# Minibinder variants against a PepSY domain-containing protein

Target, a PepSY domain-containing protein from Oceanospirillaceae (possibly one domain of it): MKALLLSALLTISAFSGTVQAHGDHGAISESGAMNIATRVVQKMTLRDYGYTAGQLDTSWQSIGKDQVVLKESGENFYVVEVTKSGSDEKVYVKVLLDGSISDVSKVYPF

Starting minibinder, 66 residues: QSLKEFYEEHREILKGYPENVRKKAKEIYENGDFEGLFQYGLFILDLEDNEEKKKKLMKIYEKYKQ

Co-folded model of the target and the binder:
């Protein structure tokens, strides 16, 4: 019992702000864009959000840091490459500097 | 730990979710992984920002982890 509480699982409430925190602090960082891209790919396993890549299967839910690469850093956006677990299959997430998602596609360049 | 009873209530919390999600949760249950089942449920509900169901899941977790 105590080890679970020491893992700080109860501090996950702090991330409630991280889901929507991007609007408060100006332009996002490269690492911020990579984290946002990871999360949107995971969300796409639950629903079709209307992005070009469509809905993804649950194999896209387990994403380690070695699966996420900054592919392009443009003037007003980042492109993040996310690789599917156990595969060479990739999706590309175009993240704007305010943290919003322009599109997610299996084809790069956009 | 009351894994079976936890899973029965966990399954009801995820009832409206896609089949692939529900099958993955069932797989974790069948592996006997109580903590993994809880963490997967939290992960899914957090992706949907469903605070009501997250609180419910935490409550049943505490109920059955003993």
């Amino acid at each position: 019992m105590k080890a679970l509480l020491l893992s700080a699982l109860l501090t996950i409430s702090a991330f409630s702000g991280t889901v929507q925190a991007h609007g408060d602090h100006g332009a996002i960082s490269e690492s911020g864009a990579m984290n946002i891209a990871t999360r949107v790919v995971q969300k796409m396993t639950l629903r079709d959000y209307g992005y070009t890549a469509g809905q993804l299967d649950t194999s896209w839910q387990s994403i380690g840091k070695d699966q996420v690469v900054l592919k392009e850093s443009g003037e007003n956006f980042y492109v993040v490459e996310v690789t599917k677990s156990g595969s060479d299959e990739k999706v590309y997430v175009k993240v704007l500097l305010d943290g919003s998602i322009s599109d997610v596609s299996k084809v790069y360049p956009f | 730990q009351s894994l079976k009873e936890f899973y029965e209530e966990h399954r009801e919390i995820l009832k409206g979710y896609p089949e692939n999600v529900r099958k993955k949760a069932k797989e974790i249950y069948e592996n006997g992984d109580f903590e993994g089942l809880f963490q997967y449920g939290l992960f899914i509900l957090d992706l949907e920002d469903n605070e009501e169901k997250k609180k419910k899941l935490m409550k049943i977790y505490e109920k059955y982890k003993q």

The site lay mostly on target helices, which presented Leu9, Arg39, Gln42, Lys43, Leu46, Thr58 and Gln61, with Arg47 in a loop. The binder met it mainly through its third helix, where Tyr40, Phe43, Asp46, Leu47 and Glu48 all made contacts. Binder Pro18, in a loop, also rested on target Leu46, and Asn20 of the second helix lay against target Thr58.

All structures and outcomes here came from computational prediction, not from experiments. Each variant was built on and compared with the parent, the best design up to that point.

## E48L

E48L caused a large predicted loss of binding. Binder Glu48, in the third helix, had lain against target Leu46 and formed a salt bridge with target Arg47. Leucine preserved the nonpolar contact but had no charge to offer the arginine, which probably accounted for the loss. The starting design remained the parent.

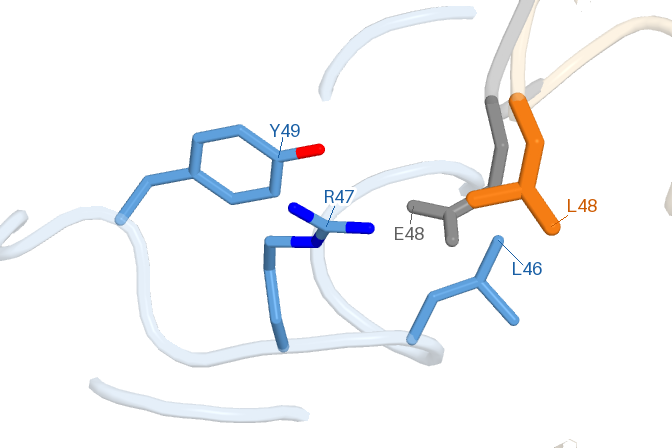
E48L beside target Leu46, Arg47 and Tyr49, with the old side chain in gray, the new one in orange and target residues in blue. These views use one predicted model apiece and draw its polar contacts as dashes; only those that persist from model to model count as bonds in the text.

## K65H

With K65H, computed binding was essentially unchanged. The position lay near the end of the binder's fourth helix, and neither lysine nor histidine made a lasting contact with the target, consistent with the neutral result. The mutation was not kept.

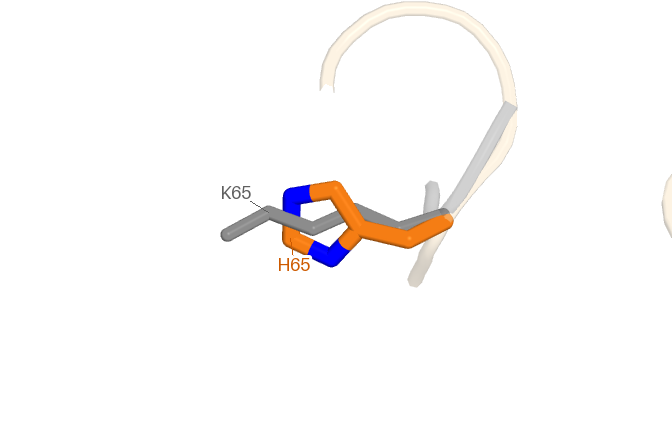
K65H, with the old binder laid onto the new pose and no target residue close enough to draw.

## D46E + K54A

The D46E + K54A variant underperformed in silico. Binder Asp46, in the third helix, had held target Arg39 through a salt bridge and a hydrogen bond involving the backbone. Glutamate, with the same charge but an extra methylene, only grazed target Leu9 and Arg39, and the pose shifted. Position 54, in the fourth helix, had no steady target contact as either lysine or alanine. The effects of the two mutations could not be separated, and both were dropped.

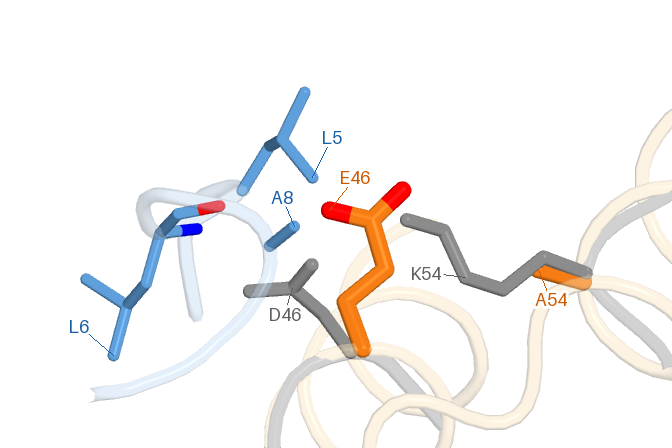
D46E + K54A near target Leu5, Leu6 and Ala8, with the old binder laid onto the new pose.

## Y17F + D46N

Y17F + D46N was predicted to diminish binding. In the binder loop, Phe17 settled against target Leu46, which Tyr17 had only brushed. The neutral Asn46 retained the backbone hydrogen bond to target Arg39 but gave up the salt bridge.

The pose moved as well. Binder Lys24 gained a hydrogen bond to target Gln61, Glu48 lost its packing on target Leu46, and binder Lys53 came close to target Arg47. That meeting of positive charges may have contributed, but neither mutation could be blamed individually. The parent stayed as it was.

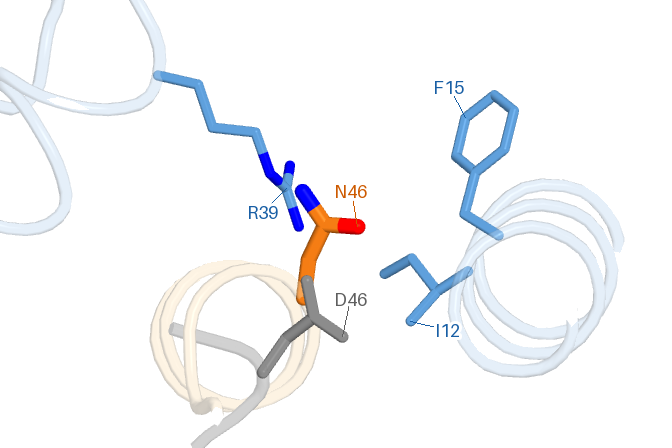
D46N with target Ile12, Phe15 and Arg39.

## Y40L

Computed binding went down sharply with Y40L. Binder Tyr40, in the third helix, had both lain against target Gln61 and hydrogen-bonded to it. The variant could not be placed on the target with confidence, so its contacts were unknown. Leucine lacks the flat ring and the hydroxyl, and losing either could have mattered. Tyrosine was retained.

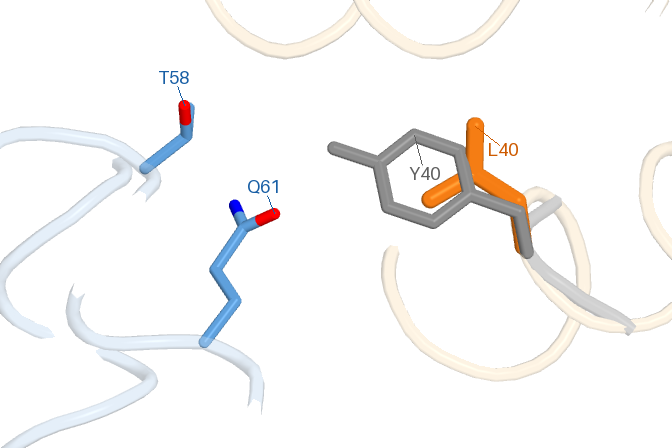
Y40L near target Thr58 and Gln61, with the variant laid onto the earlier design's pose.

## P18N + E48R

P18N + E48R came out far behind in the prediction. Binder Pro18 and Glu48 had both rested on target Leu46, and Glu48 had also paired with target Arg47. No reliable pose emerged for the variant. Asparagine replaced a rigid, nonpolar loop residue with a polar one, while arginine put a positive charge where it might repel Arg47. Either change could have been responsible, and neither was carried forward.

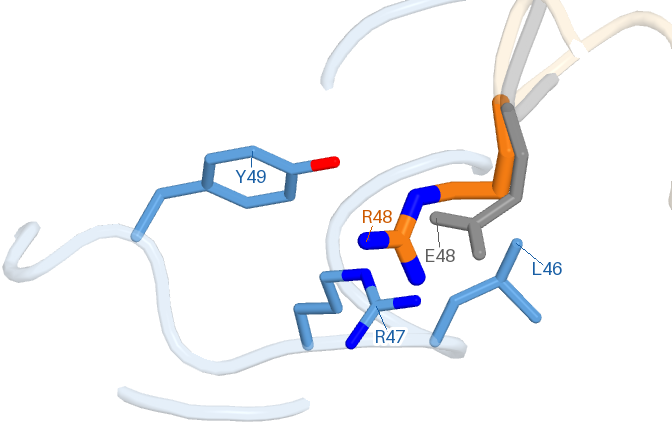
E48R near target Leu46, Arg47 and Tyr49, with the variant laid onto the earlier design's pose.

## N20S + D46V

N20S + D46V was predicted to boost binding. Binder Asn20 had lain against target Thr58, whereas the smaller Ser20 met Asp57 in a target loop. Val46 made no steady contact, so the links from Asp46 to target Arg39 were gone.

The binder settled differently, bringing Pro18 against target Gln55 and both Val21 and Lys24 against target Thr58. Meanwhile, binder Glu48 lost its packing on Leu46 and its salt bridge to Arg47. The new packing may have outweighed these losses, though the credit could not be assigned to either mutation. The result showed that the Arg39 salt bridge was dispensable in this combination, and the double mutant became the parent.

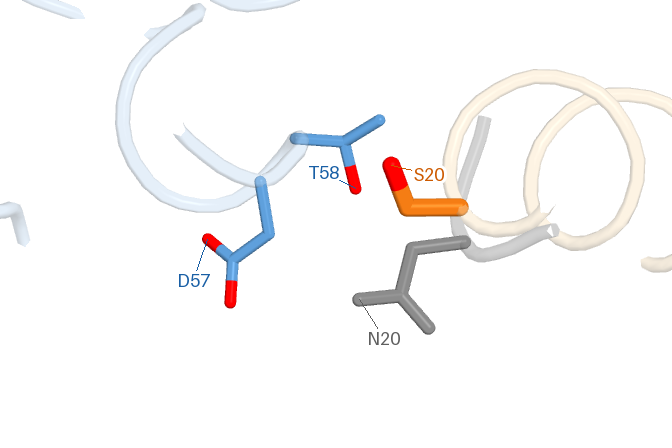
N20S beside target Asp57 and Thr58, with the old binder laid onto the new pose.

## D33E

A large predicted loss followed from D33E. Binder Asp33, in a loop, had made only glancing contact with target Lys2, and Glu33 had no steady partner. The pose shifted, and binder Ser20 came away from target Asp57. These small contact changes did not explain so large an effect. Aspartates just before a helix often cap it, so a structural role was possible. Asp33 stayed.

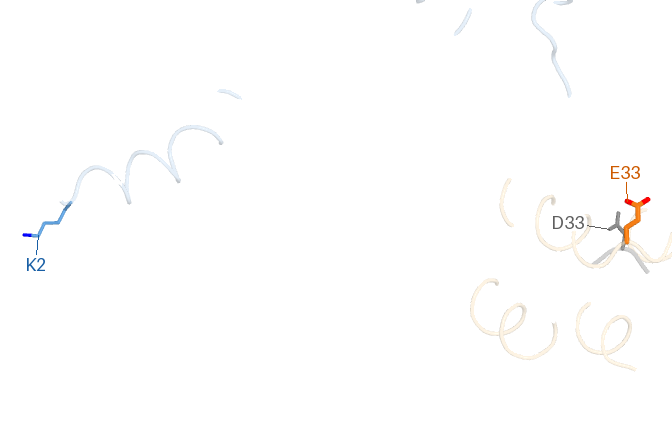
D33E with target Lys2.

## Y17A

Y17A underperformed by a wide margin in silico. In the current parent, binder Tyr17 sat against target Leu46. Alanine removed the whole ring, and the model found no convincing placement for the variant. The ring may have been needed to cover Leu46, to support the binder's own loop, or both. The mutation was discarded.

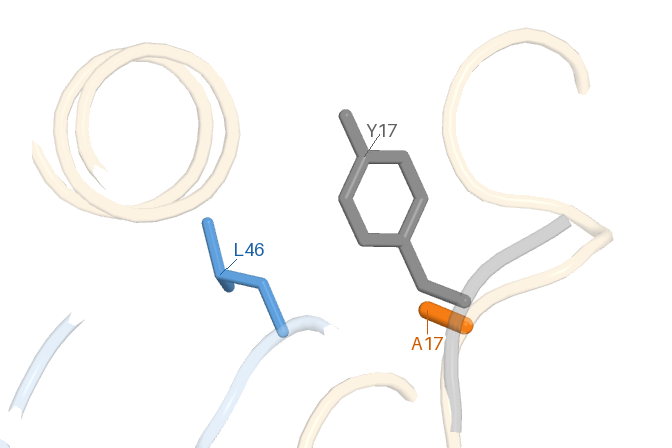
Y17A near target Leu46, with the variant laid onto the earlier design's pose.

## L47S

L47S was predicted to diminish binding greatly. Binder Leu47, in the third helix, had nestled among target Gln42, Lys43 and Leu46. The carbon-rich stems of long polar side chains can make good partners for a leucine. Serine was probably too small and polar to fill that space, and the variant's pose was uncertain. The parent kept its leucine.

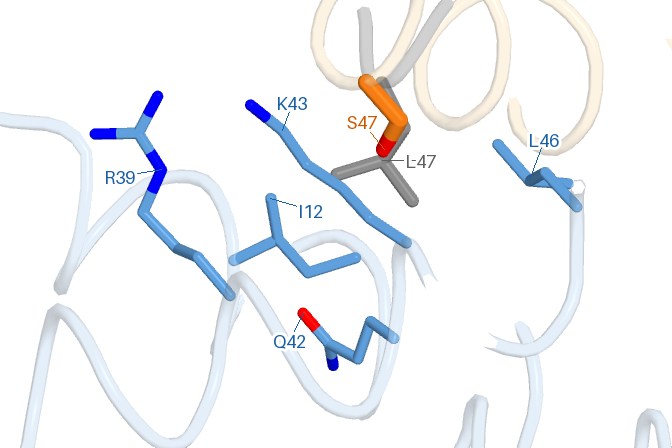
L47S with target Ile12, Arg39, Gln42, Lys43 and Leu46.

## Y17E

Under Y17E, computed binding fell steeply. The contact between binder Tyr17 and target Leu46 was again at stake, and again no dependable pose was found. Glutamate offered more length than alanine, but its charged tip is a poor match for leucine. Together, the two substitutions suggested a need for a bulky, largely nonpolar side chain here. Tyr17 remained.

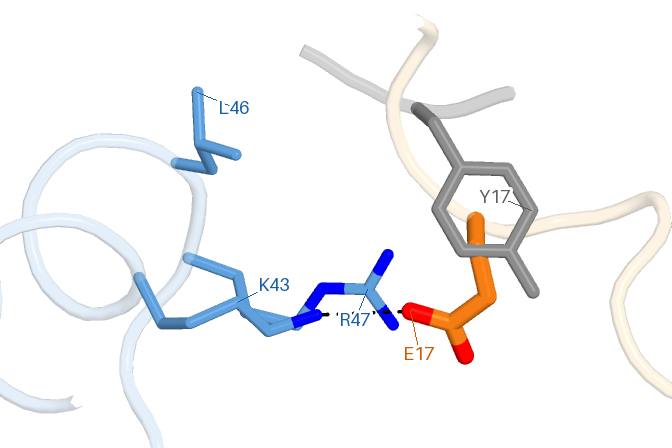
Y17E with target Lys43, Leu46 and Arg47.

## E48D

E48D produced a predicted gain in binding. In the parent, binder Glu48 only skimmed target Leu46 and no longer paired with Arg47. Asp48 restored both the packing and the salt bridge, so the shorter acid seemed to suit the spacing better in this background. This agreed with the earlier losses in variants carrying leucine or arginine here.

Elsewhere, binder Pro18, Ser20 and Lys24 lost their packing on target Gln55, Asp57 and Thr58, respectively, suggesting that those contacts were not essential. The variant, now N20S + D46V + E48D, became the parent.

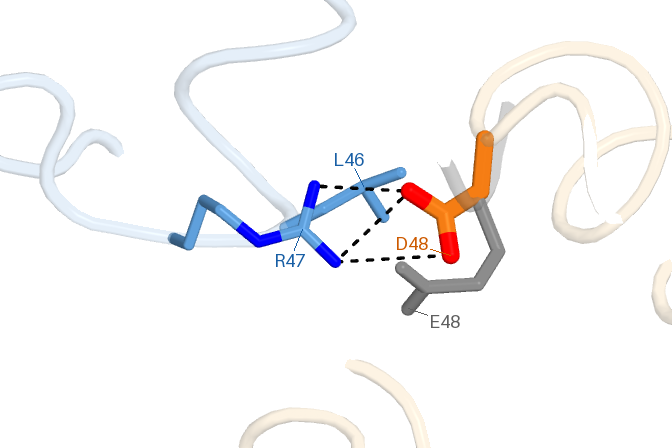
E48D beside target Leu46 and Arg47.

## P18F

The P18F variant finished well behind its parent in the prediction. Binder Pro18 had rested on target Leu46, and with phenylalanine the complex could not be modelled with confidence. Proline restricts the backbone and presents a compact ring. Since both variants that replaced it fared poorly, the loop's shape may have mattered more than added nonpolar surface. Pro18 was kept.

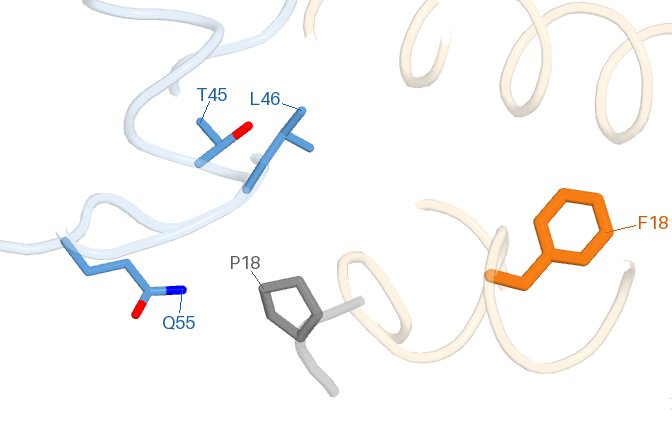
P18F near target Thr45, Leu46 and Gln55, with the variant laid onto the earlier design's pose.

## L47F

L47F brought a heavy predicted loss. Binder Leu47 had fitted among target Arg39, Gln42, Lys43 and Leu46, while the phenylalanine variant had no trustworthy pose. Its ring was nonpolar but perhaps too broad and rigid for the space. Taken with L47S, this pointed to a requirement for shape as well as hydrophobicity, and leucine stayed in place.

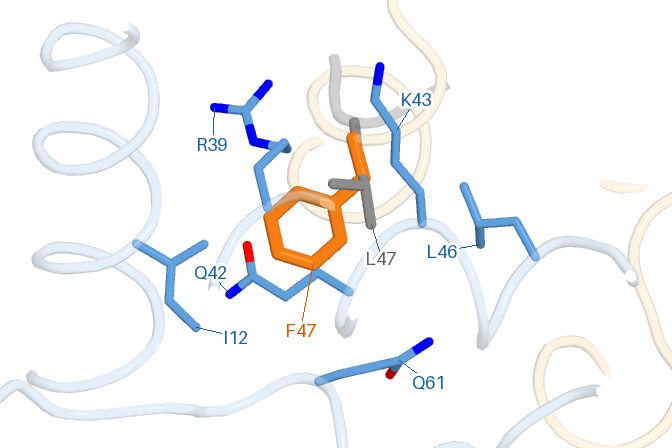
L47F with target Ile12, Arg39, Gln42, Lys43, Leu46 and Gln61.

## L37Q + Y40F

Computed binding dropped a long way with L37Q + Y40F. Position 37, in the binder's third helix, had no steady target contact before or after. Phe40 lost the hydrogen bond and packing that Tyr40 had made with target Gln61, and lay against target Leu6 instead. The pose shifted, returning binder Ser20 to target Asp57.

As with Y40L, the missing hydroxyl was a plausible cause. However, a polar glutamine at 37 might also have disturbed the binder's own packing. Both mutations were left out.

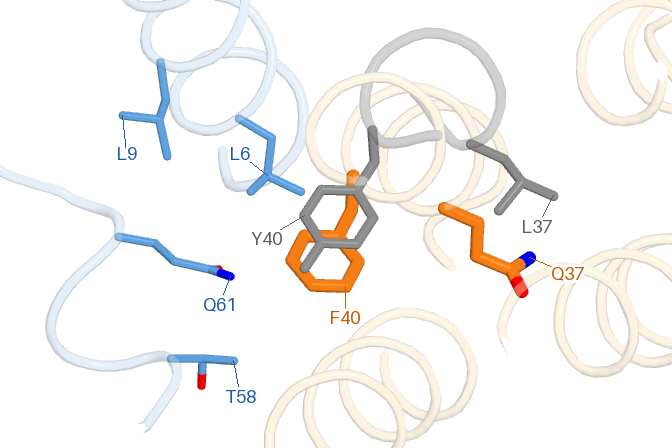
L37Q + Y40F with target Leu6, Leu9, Thr58 and Gln61.

## S20T + G36V

S20T + G36V came out behind in the prediction. Binder Ser20 had lightly touched target Asp57 and Thr58, and Thr20 did the same while also brushing Thr45. In the third helix, Val36 packed against target Lys2 and Leu5, where Gly36 had made no steady contact. Binder Ile28 also reached target Leu5. The added contacts did not explain the loss, which could not be traced to one mutation. The parent was unchanged.

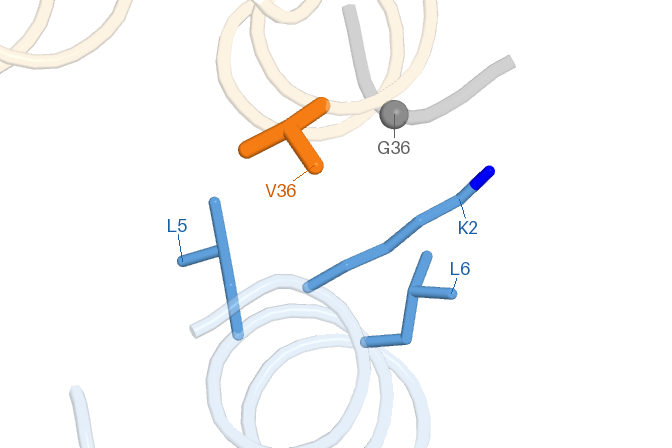
G36V with target Lys2, Leu5 and Leu6.

## Final design

The best design overall carried N20S + D46V + E48D, and it far outperformed the starting design in silico.

Final sequence: QSLKEFYEEHREILKGYPESVRKKAKEIYENGDFEGLFQYGLFILVLDDNEEKKKKLMKIYEKYKQ

Its interface was predicted with confidence. Binder Pro18, Ile44, Leu47 and Asp48 gathered around target Leu46, with Leu47 also reaching Arg39, Gln42 and Lys43. Binder Phe43 lay against target Leu9, Gln42 and Gln61, and Tyr40 kept its packing and hydrogen bond with Gln61. Salt bridges joined binder Asp48 to target Arg47 and binder Asp49 to target Lys43.

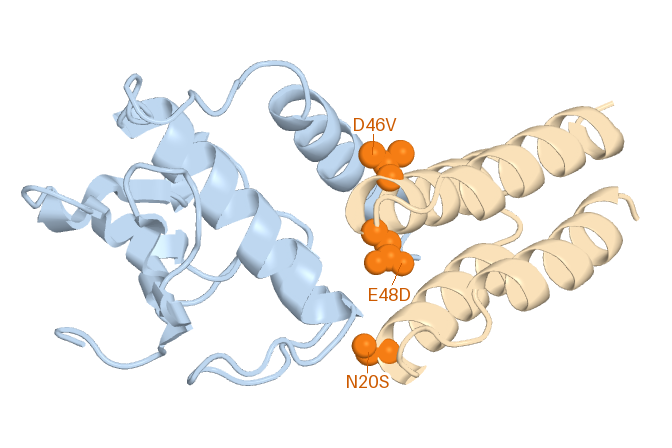
The final complex, with the target in pale blue, the binder in pale orange and the side chains that differ from the start as orange spheres.

## What the predictions favored

The predictions favored close nonpolar packing around target Leu46, flanked by specific polar contacts. On the binder, that meant leucine at 47, proline at 18 and a bulky ring, tyrosine, at 17. Position 40 did best as tyrosine, able to both pack against and hydrogen-bond to target Gln61. Position 48 called for an acid facing target Arg47, preferably aspartate once Ser20 and Val46 were present, a pair that was favored together but never tested apart. Phe43, Ile44 and Asp49 also contributed contacts, though they were never varied.

Changes to avoid included serine or phenylalanine at 47, alanine or glutamate at 17, removing the acid at 48, and replacing Pro18 or Tyr40. Even lengthening Asp33 to glutamate was costly, and a variant that added packing near the target's N-terminus still lost predicted binding.